The starting design is a 71-residue minibinder with no well-defined position on its target, a gamma-glutamylcyclotransferase AIG2-like domain-containing protein from Gammaproteobacteria. All structures and outcomes described here are computational predictions, untested in the laboratory.

Target sequence: MSELLYAAYGSNLHPYRLCARVPTANLIGISHIDGYGLRFNKRGKDGSAKCSIEVAAEKTCVAVYSINTDDTAVLDLIEGLGRGYHRAIVEVSNVGPCWTYIATPEAVDNTLIPFSWYKRLVMLGCEYHDFPVAYVDAIRAIADVNDPVIDRHTVNLELVGRLEQVMHKGDFIDR

Starting binder sequence: MSEELKKRVEELFELALELLKERGYTLEDFKSVRVYPSPSGLAAFKFEKKDGSSIFIIVRPNGEATFFYDA

In silico complex, binder last:
Amino acid sequence: MSELLYAAYGSNLHPYRLCARVPTANLIGISHIDGYGLRFNKRGKDGSAKCSIEVAAEKTCVAVYSINTDDTAVLDLIEGLGRGYHRAIVEVSNVGPCWTYIATPEAVDNTLIPFSWYKRLVMLGCEYHDFPVAYVDAIRAIADVNDPVIDRHTVNLELVGRLEQVMHKGDFIDR
Amino acid sequence: MSEELKKRVEELFELALELLKERGYTLEDFKSVRVYPSPSGLAAFKFEKKDGSSIFIIVRPNGEATFFYDA
Repeated sequence: MSELLYAAYGSNLHPYRLCARVPTANLIGISHIDGYGLRFNKRGKDGSAKCSIEVAAEKTCVAVYSINTDDTAVLDLIEGLGRGYHRAIVEVSNVGPCWTYIATPEAVDNTLIPFSWYKRLVMLGCEYHDFPVAYVDAIRAIADVNDPVIDRHTVNLELVGRLEQVMHKGDFIDR
Repeated sequence: MSEELKKRVEELFELALELLKERGYTLEDFKSVRVYPSPSGLAAFKFEKKDGSSIFIIVRPNGEATFFYDA
């Protein structure tokens, strides 16, 4: 069996969320991608903005995971391959080429804003990995709105709460 | 598909239905359900709503299940 390196920059940053859905994922380390900036501008199926990266004079912080190729199809599914994202190879500093997911040009919409629960998932992942405070503060400053679909808002806030309980490396069983 | 694999997928699907019901859904809320078994032993279930959006449930070999919305 073979493994690929996957660079996470958005809602898959937190290992308890990623590993619950991709059980062969193992955290390799933390780094960045030079020449890319984090954006909340991929049109989500729910009408809100989701994360992407785009070429800019910036750095995007990432967590790098090894994933057994047996599970890459599941990751493709959860990451929305063919639903506004395409897989790409990016050069991760001190690691080398990693695959990641970037919004397709037709899925980019700079007029959208993220739901508050989604932005919080991204921030929790950044905080879990101890990304620079200024990086997290820039994300915190991005406007957000509460999800108007109450059931979806509630379910995702429950997830946020569970991840908040595992900001230390430890035992957490997500349901 | 082997009989063992079919039985395993059926067991995982029953767990997915339990979580779906806990979240206030029934199968009638969806126009389709697709299964994505993995060689690692988990299965992902895609429940497509009538509006075209989906919810997903991943059931791991140990029986733990994770609910999430489409990206």

Each mutant is built on the best design so far, called the current lead, and compared with it. Mutations always refer to the binder.

The mutation R60Y, in the third strand, decreases predicted affinity. An aromatic ring replaces a flexible, positively charged side chain, but neither version settles on the target, so there are no contacts to explain the difference. The starting design remains the current lead.

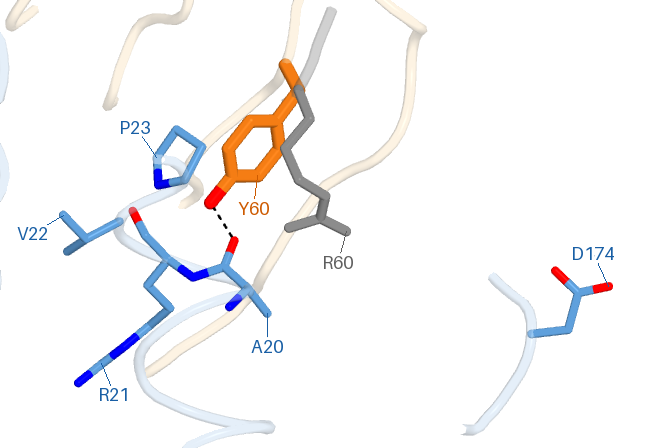
R60Y is shown near target A20, R21, V22 and P23, with the old side chain in gray, the new one in orange and target residues in blue. Each close-up shows one of several predicted models, with close polar atoms joined by dashes; the text goes by what most predictions agree on, which may be fewer bonds.

With A71E, at the binder's C-terminus, predicted affinity increases greatly. A defined pose now emerges, in which the glutamate forms a salt bridge with target R17, lies against target K50 and W117, and makes a backbone-to-backbone hydrogen bond with target K45. Unlike alanine, it can carry a negative charge out to these basic surroundings, which probably helps anchor the binder. This mutant becomes the current lead.

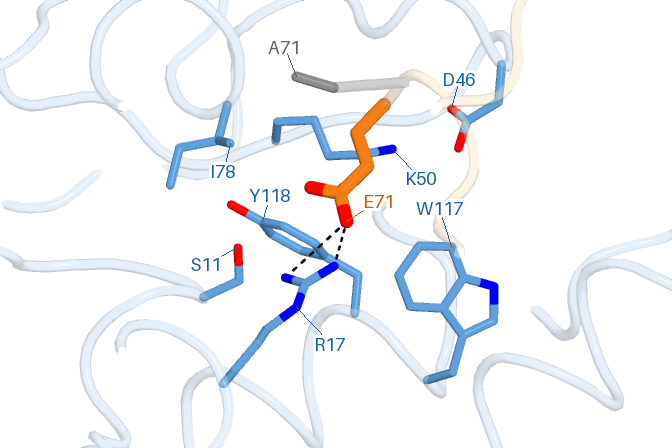
A71E is shown with target residues including R17, K50 and W117.

Next door, D70Q causes a large decrease in predicted affinity. The binder's aspartate rests against target K45 and pairs with target R83. With the longer, neutral glutamine, the binder can no longer be placed reliably, suggesting that this loop needs a negative charge here too. D70 is retained.

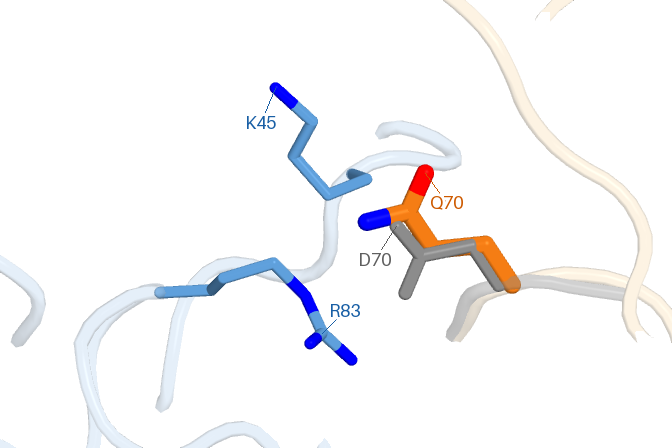
D70Q is shown beside target K45 and R83.

Together, L19A, L42F and S53Y increase predicted affinity. Position 19, in the first helix, has no lasting target contact before or after. In the second strand, F42 keeps the leucine's contacts with target P23 and V74, and its broader ring also reaches target D71. In the third strand, Y53 meets target K45 and hydrogen-bonds to target R152, where serine had no steady partner.

Elsewhere, binder Y36, K46 and F56 gain contacts with target A73, L77 and I78, respectively, while binder S38 and S40 lose hydrogen bonds to the target's D70 backbone and D71. The wider packing may outweigh those losses, though no single mutation can be credited. All three enter the current lead.

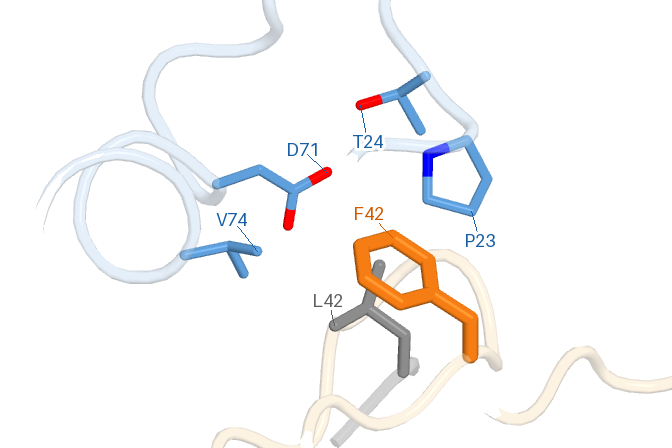
L42F is shown with target P23, T24, D71 and V74.

Predicted affinity increases again with V35P and F56Y. Position 35, in the first strand, stays off the target. In the third strand, Y56 keeps the phenylalanine's contact with target L77 but gives up target I78. Binder T66 now nestles against target A20 and hydrogen-bonds to its backbone, while binder K46 eases away from target L77 and binder E71 loses a salt bridge to target R21. These mixed changes offer no clear cause for the gain. Both mutations are carried forward.

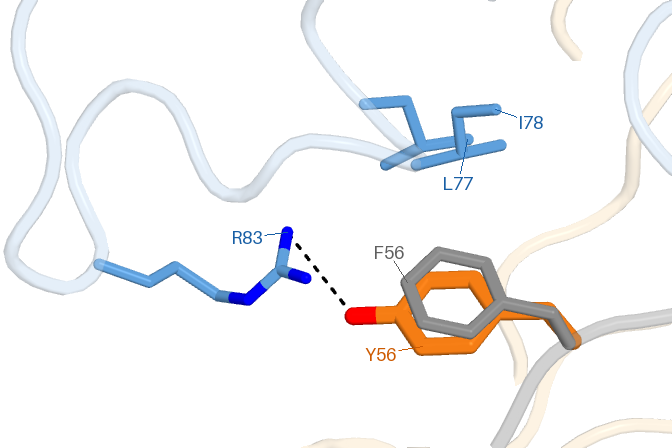
F56Y is shown with target L77, I78 and R83.

F68G, in the fourth strand, decreases predicted affinity sharply. The phenylalanine lies against target R21 and I78, and glycine touches neither. New contacts, from binder Y25 to target D151 and binder Y53 to target D46, accompany the loss of the Y53 hydrogen bond to target R152. Removing the ring probably leaves a gap in the interface, and glycine may also loosen the strand. F68 stays.

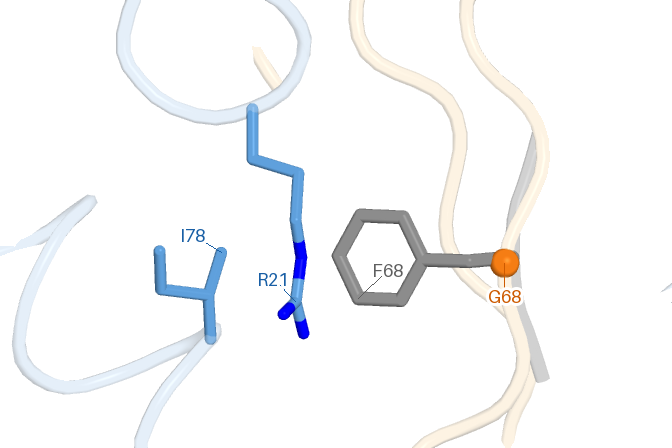
F68G is shown next to target R21 and I78.

The pair F68E and E71S also brings a large decrease in predicted affinity. E68 forms salt bridges with target R17 and R21 but lacks the ring's contact with target I78. S71 keeps the backbone hydrogen bond to target K45 and the contact with target K50, but loses the salt bridge to target R17. Binder Y53 also releases target R152, and binder D70 packs less closely with target K45. Moving the acid from position 71 to 68 apparently cannot make up for what is lost, and the current lead is unchanged.

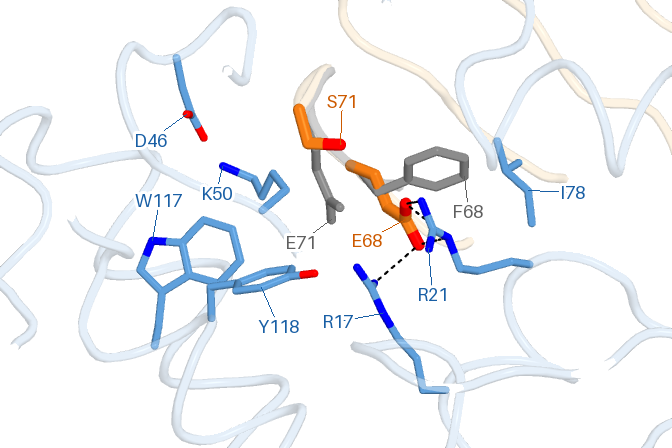
F68E and E71S are shown with target residues including R17, R21, K50 and I78.

For the mutant carrying K46H and F68R, predicted affinity decreases greatly. In the second strand, H46 sits against target L77, which the lysine only grazes. R68, however, leaves target R21 and I78 for target L159 and lies close to the positive charges of target R17 and R162. Binder T66 and Y53 lose their hold on target A20 and K45, respectively. Repulsion and the missing ring are plausible causes, although K46H is not tested alone. Neither mutation is kept.

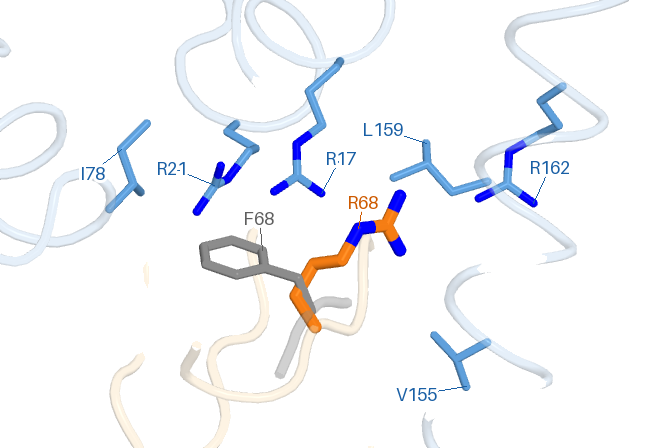
F68R is shown among target R17, R21, I78, L159 and R162.

Combining S38A, F42L and R60Q decreases predicted affinity steeply, and the binder no longer finds a consistent position. In the current lead, S38 in the first strand hydrogen-bonds to target D71, F42 covers target P23, D71 and V74, and R60 rests on target A20 and P23. The mutations remove a hydroxyl, a ring and a charge at once. Leucine at 42 supports a defined pose in an earlier design, so it is unlikely to be the whole explanation. All three are discarded.

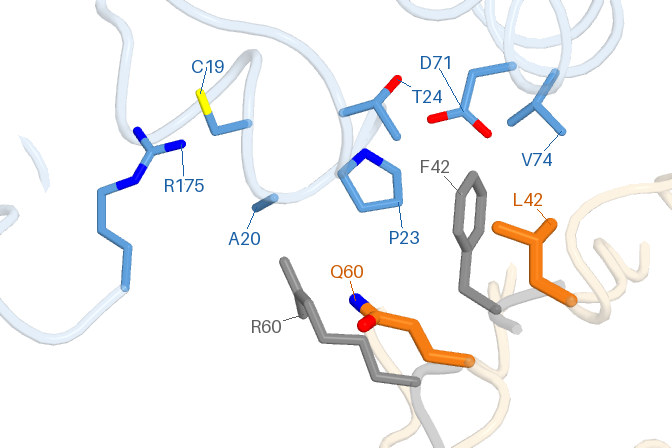
F42L and R60Q are shown with target residues including A20, P23, D71 and V74.

On its own, I58W produces a large decrease in predicted affinity. The isoleucine, in the third strand, fits against target R21 and P23, whereas the tryptophan mutant has no dependable pose. The indole is probably too bulky for this space, and I58 is retained.

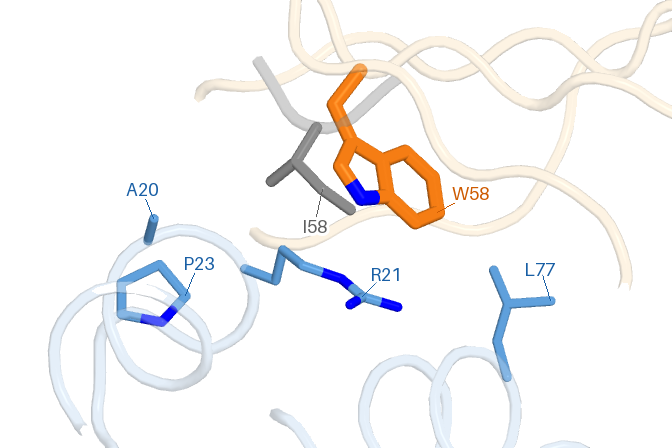
I58W is shown with target A20, R21, P23 and L77.

Predicted affinity decreases greatly with F42I and G52S. I42 still touches target P23 and V74 but no longer reaches target D71. In the third strand, G52 brushes target K45, while serine makes no steady contact. Binder S38 and S40 recover their earlier hydrogen bonds, but binder Y53 loses target K45 and R152, and binder I58 loses target P23. Either mutation could be shifting how the strands sit, and the current lead keeps both original residues.

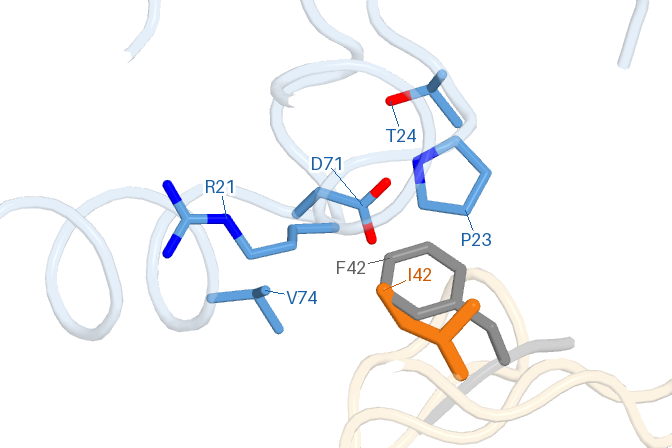
F42I is shown with target residues including P23, D71 and V74.

A mutant with R23Y and Y53H shows an increase in predicted affinity. In the first helix, Y23 settles against target V155, which the arginine scarcely reaches. H53 keeps the contact with target K45 but drops the hydrogen bond to target R152, so that bond appears dispensable. An aromatic ring suits the nonpolar valine and may account for the gain, but the two effects cannot be separated. This mutant is the new current lead.

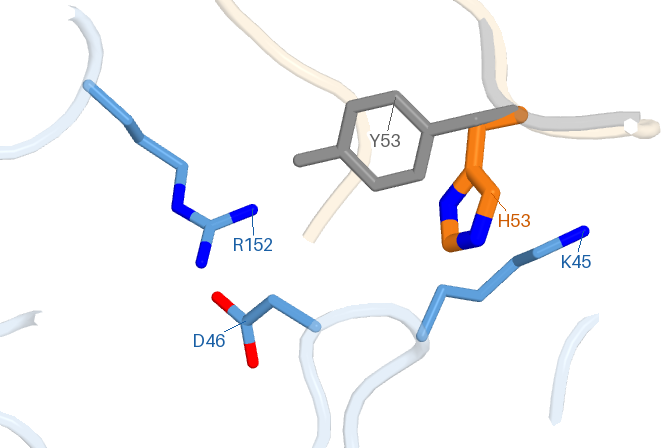
Y53H is shown with target K45, D46 and R152.

S38N with H53E leads to a large decrease in predicted affinity, despite new polar contacts. N38 keeps a hydrogen bond to target D71 and adds one to the backbone of target D70. E53 trades the contact with target K45 for a salt bridge with target R152. Meanwhile, binder A44 loses target V74, binder I58 loses target P23, and binder D70 loses its salt bridge to target K45. The new bonds seem to come at the expense of the wider fit, and the pair is dropped.

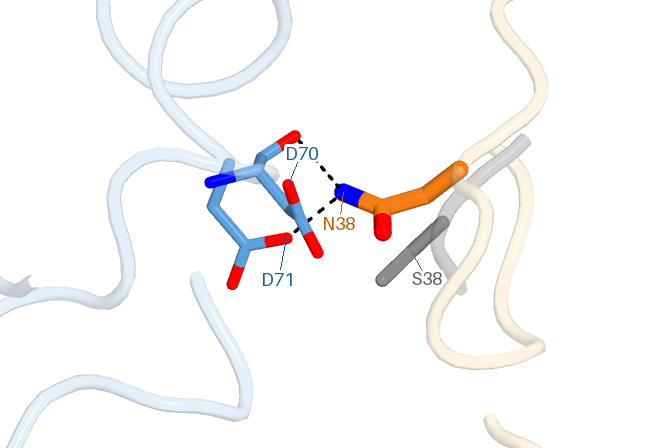
S38N is shown beside target D70 and D71.

The single mutation S38G decreases predicted affinity markedly. Serine donates a hydrogen bond to target D71, while glycine hardly meets that residue. The hydroxyl probably helps fix this strand against the target, although added backbone flexibility may contribute to the loss. S38 stays in the current lead.

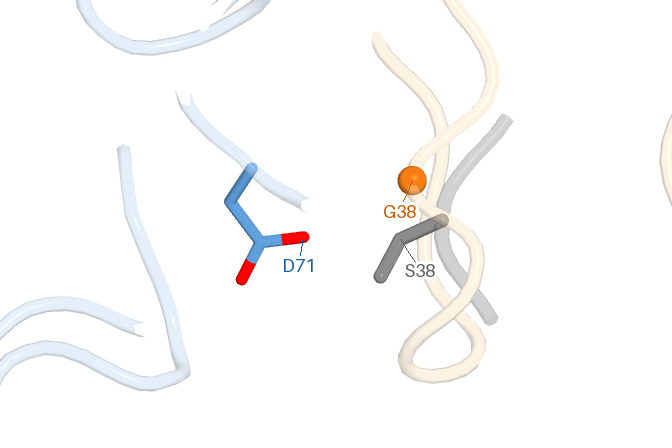
S38G is shown beside target D71.

With H53I and I58T, predicted affinity decreases. I53 contacts target D46 instead of K45. T58 preserves the contacts with target R21 and P23 and adds a hydrogen bond to the R21 backbone. Binder F42 gains target T24, but binder A44 loses target V74, and both the backbone hydrogen bond from binder G52 and the salt bridge from binder D70 to target K45 disappear. The looser grip on that lysine may matter more than the added bond. Neither mutation is adopted.

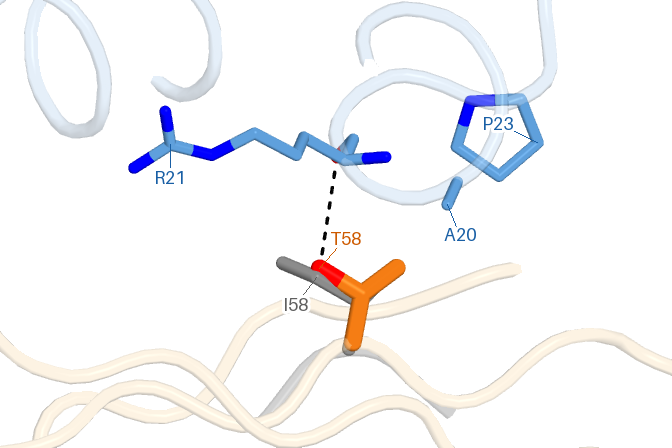
I58T is shown with target A20, R21 and P23.

F68M and E71R together decrease predicted affinity by a wide margin. Methionine preserves the contacts with target R21 and I78. R71 keeps the backbone hydrogen bond to target K45, but loses the salt bridge to target R17, moves from target K50 to E79 and Y85, and brings its positive charge near target R21. Binder G52 and D70 again lose their bonds to target K45. The charge reversal is the likelier cause, though methionine is not thereby shown to be harmless. The current lead stands.

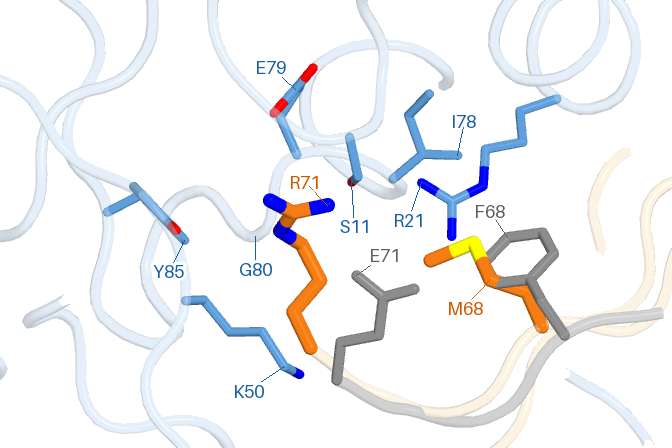
F68M and E71R are shown with target residues including R21, K50, I78, E79 and Y85.

A large decrease in predicted affinity follows Y36L and F42Y, and the binder's placement becomes uncertain. In the current lead, Y36 in the first strand leans on target L77, and F42 spans target P23, D71 and V74. Leucine may cover the former less well, or the tyrosine hydroxyl may crowd the latter, but without a pose this remains conjecture. Both mutations are set aside.

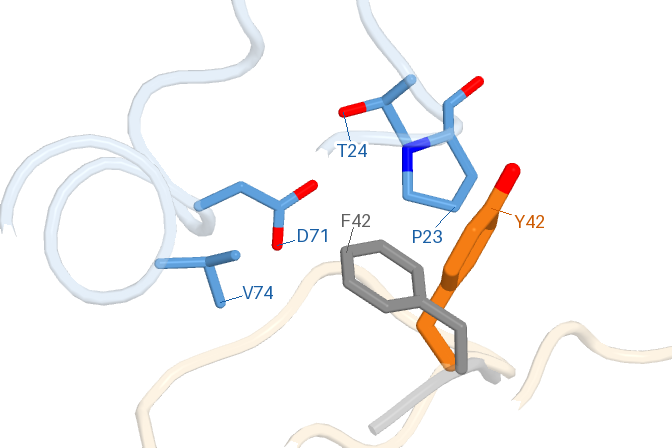
F42Y, laid onto the earlier design's pose, is shown with target P23, T24, D71 and V74.

The best design overall therefore carries L19A, R23Y, V35P, L42F, S53H, F56Y and A71E. It has a well-defined modelled interface and far higher predicted affinity than the starting design.

Final binder sequence: MSEELKKRVEELFELALEALKEYGYTLEDFKSVRPYPSPSGFAAFKFEKKDGHSIYIIVRPNGEATFFYDE

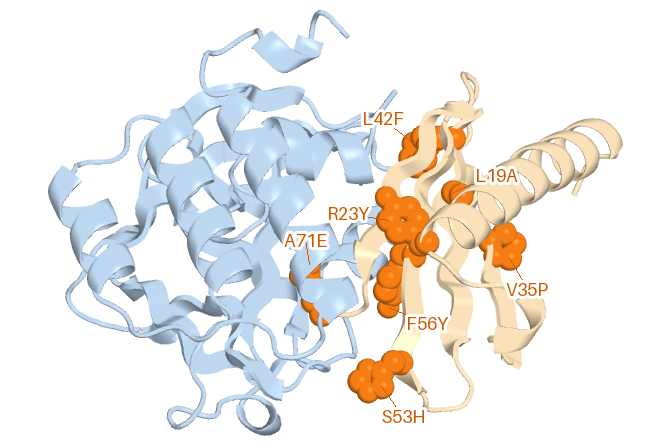
The final complex is shown with the target in pale blue, the binder in pale orange and the side chains that differ from the start as orange spheres.

Against this target, the predictions favor an acidic binder tail beside strands that present well-fitted nonpolar side chains. Binder E71 pairs with target R17, and binder D70 with target K45 and R83, and single mutations support an acid at each position. The predictions also favor phenylalanine at binder position 68 against target R21 and I78, a compact isoleucine at 58 against target R21 and P23, and serine at 38 to hydrogen-bond with target D71.

Other preferences rest on combined mutations and are less certain. They include binder F42 over target P23 and V74, binder Y36 and Y56 on target L77, binder Y23 on target V155, and binder G52 and H53 beside target K45.

The predictions argue against removing the tail's negative charges, placing positive ones near target R17 and R21, adding a bulky ring at binder position 58, or cutting binder positions 38 and 68 back to glycine. They also caution against judging a mutant by a new hydrogen bond or salt bridge, since several gain one and still decrease in predicted affinity as established contacts slip away.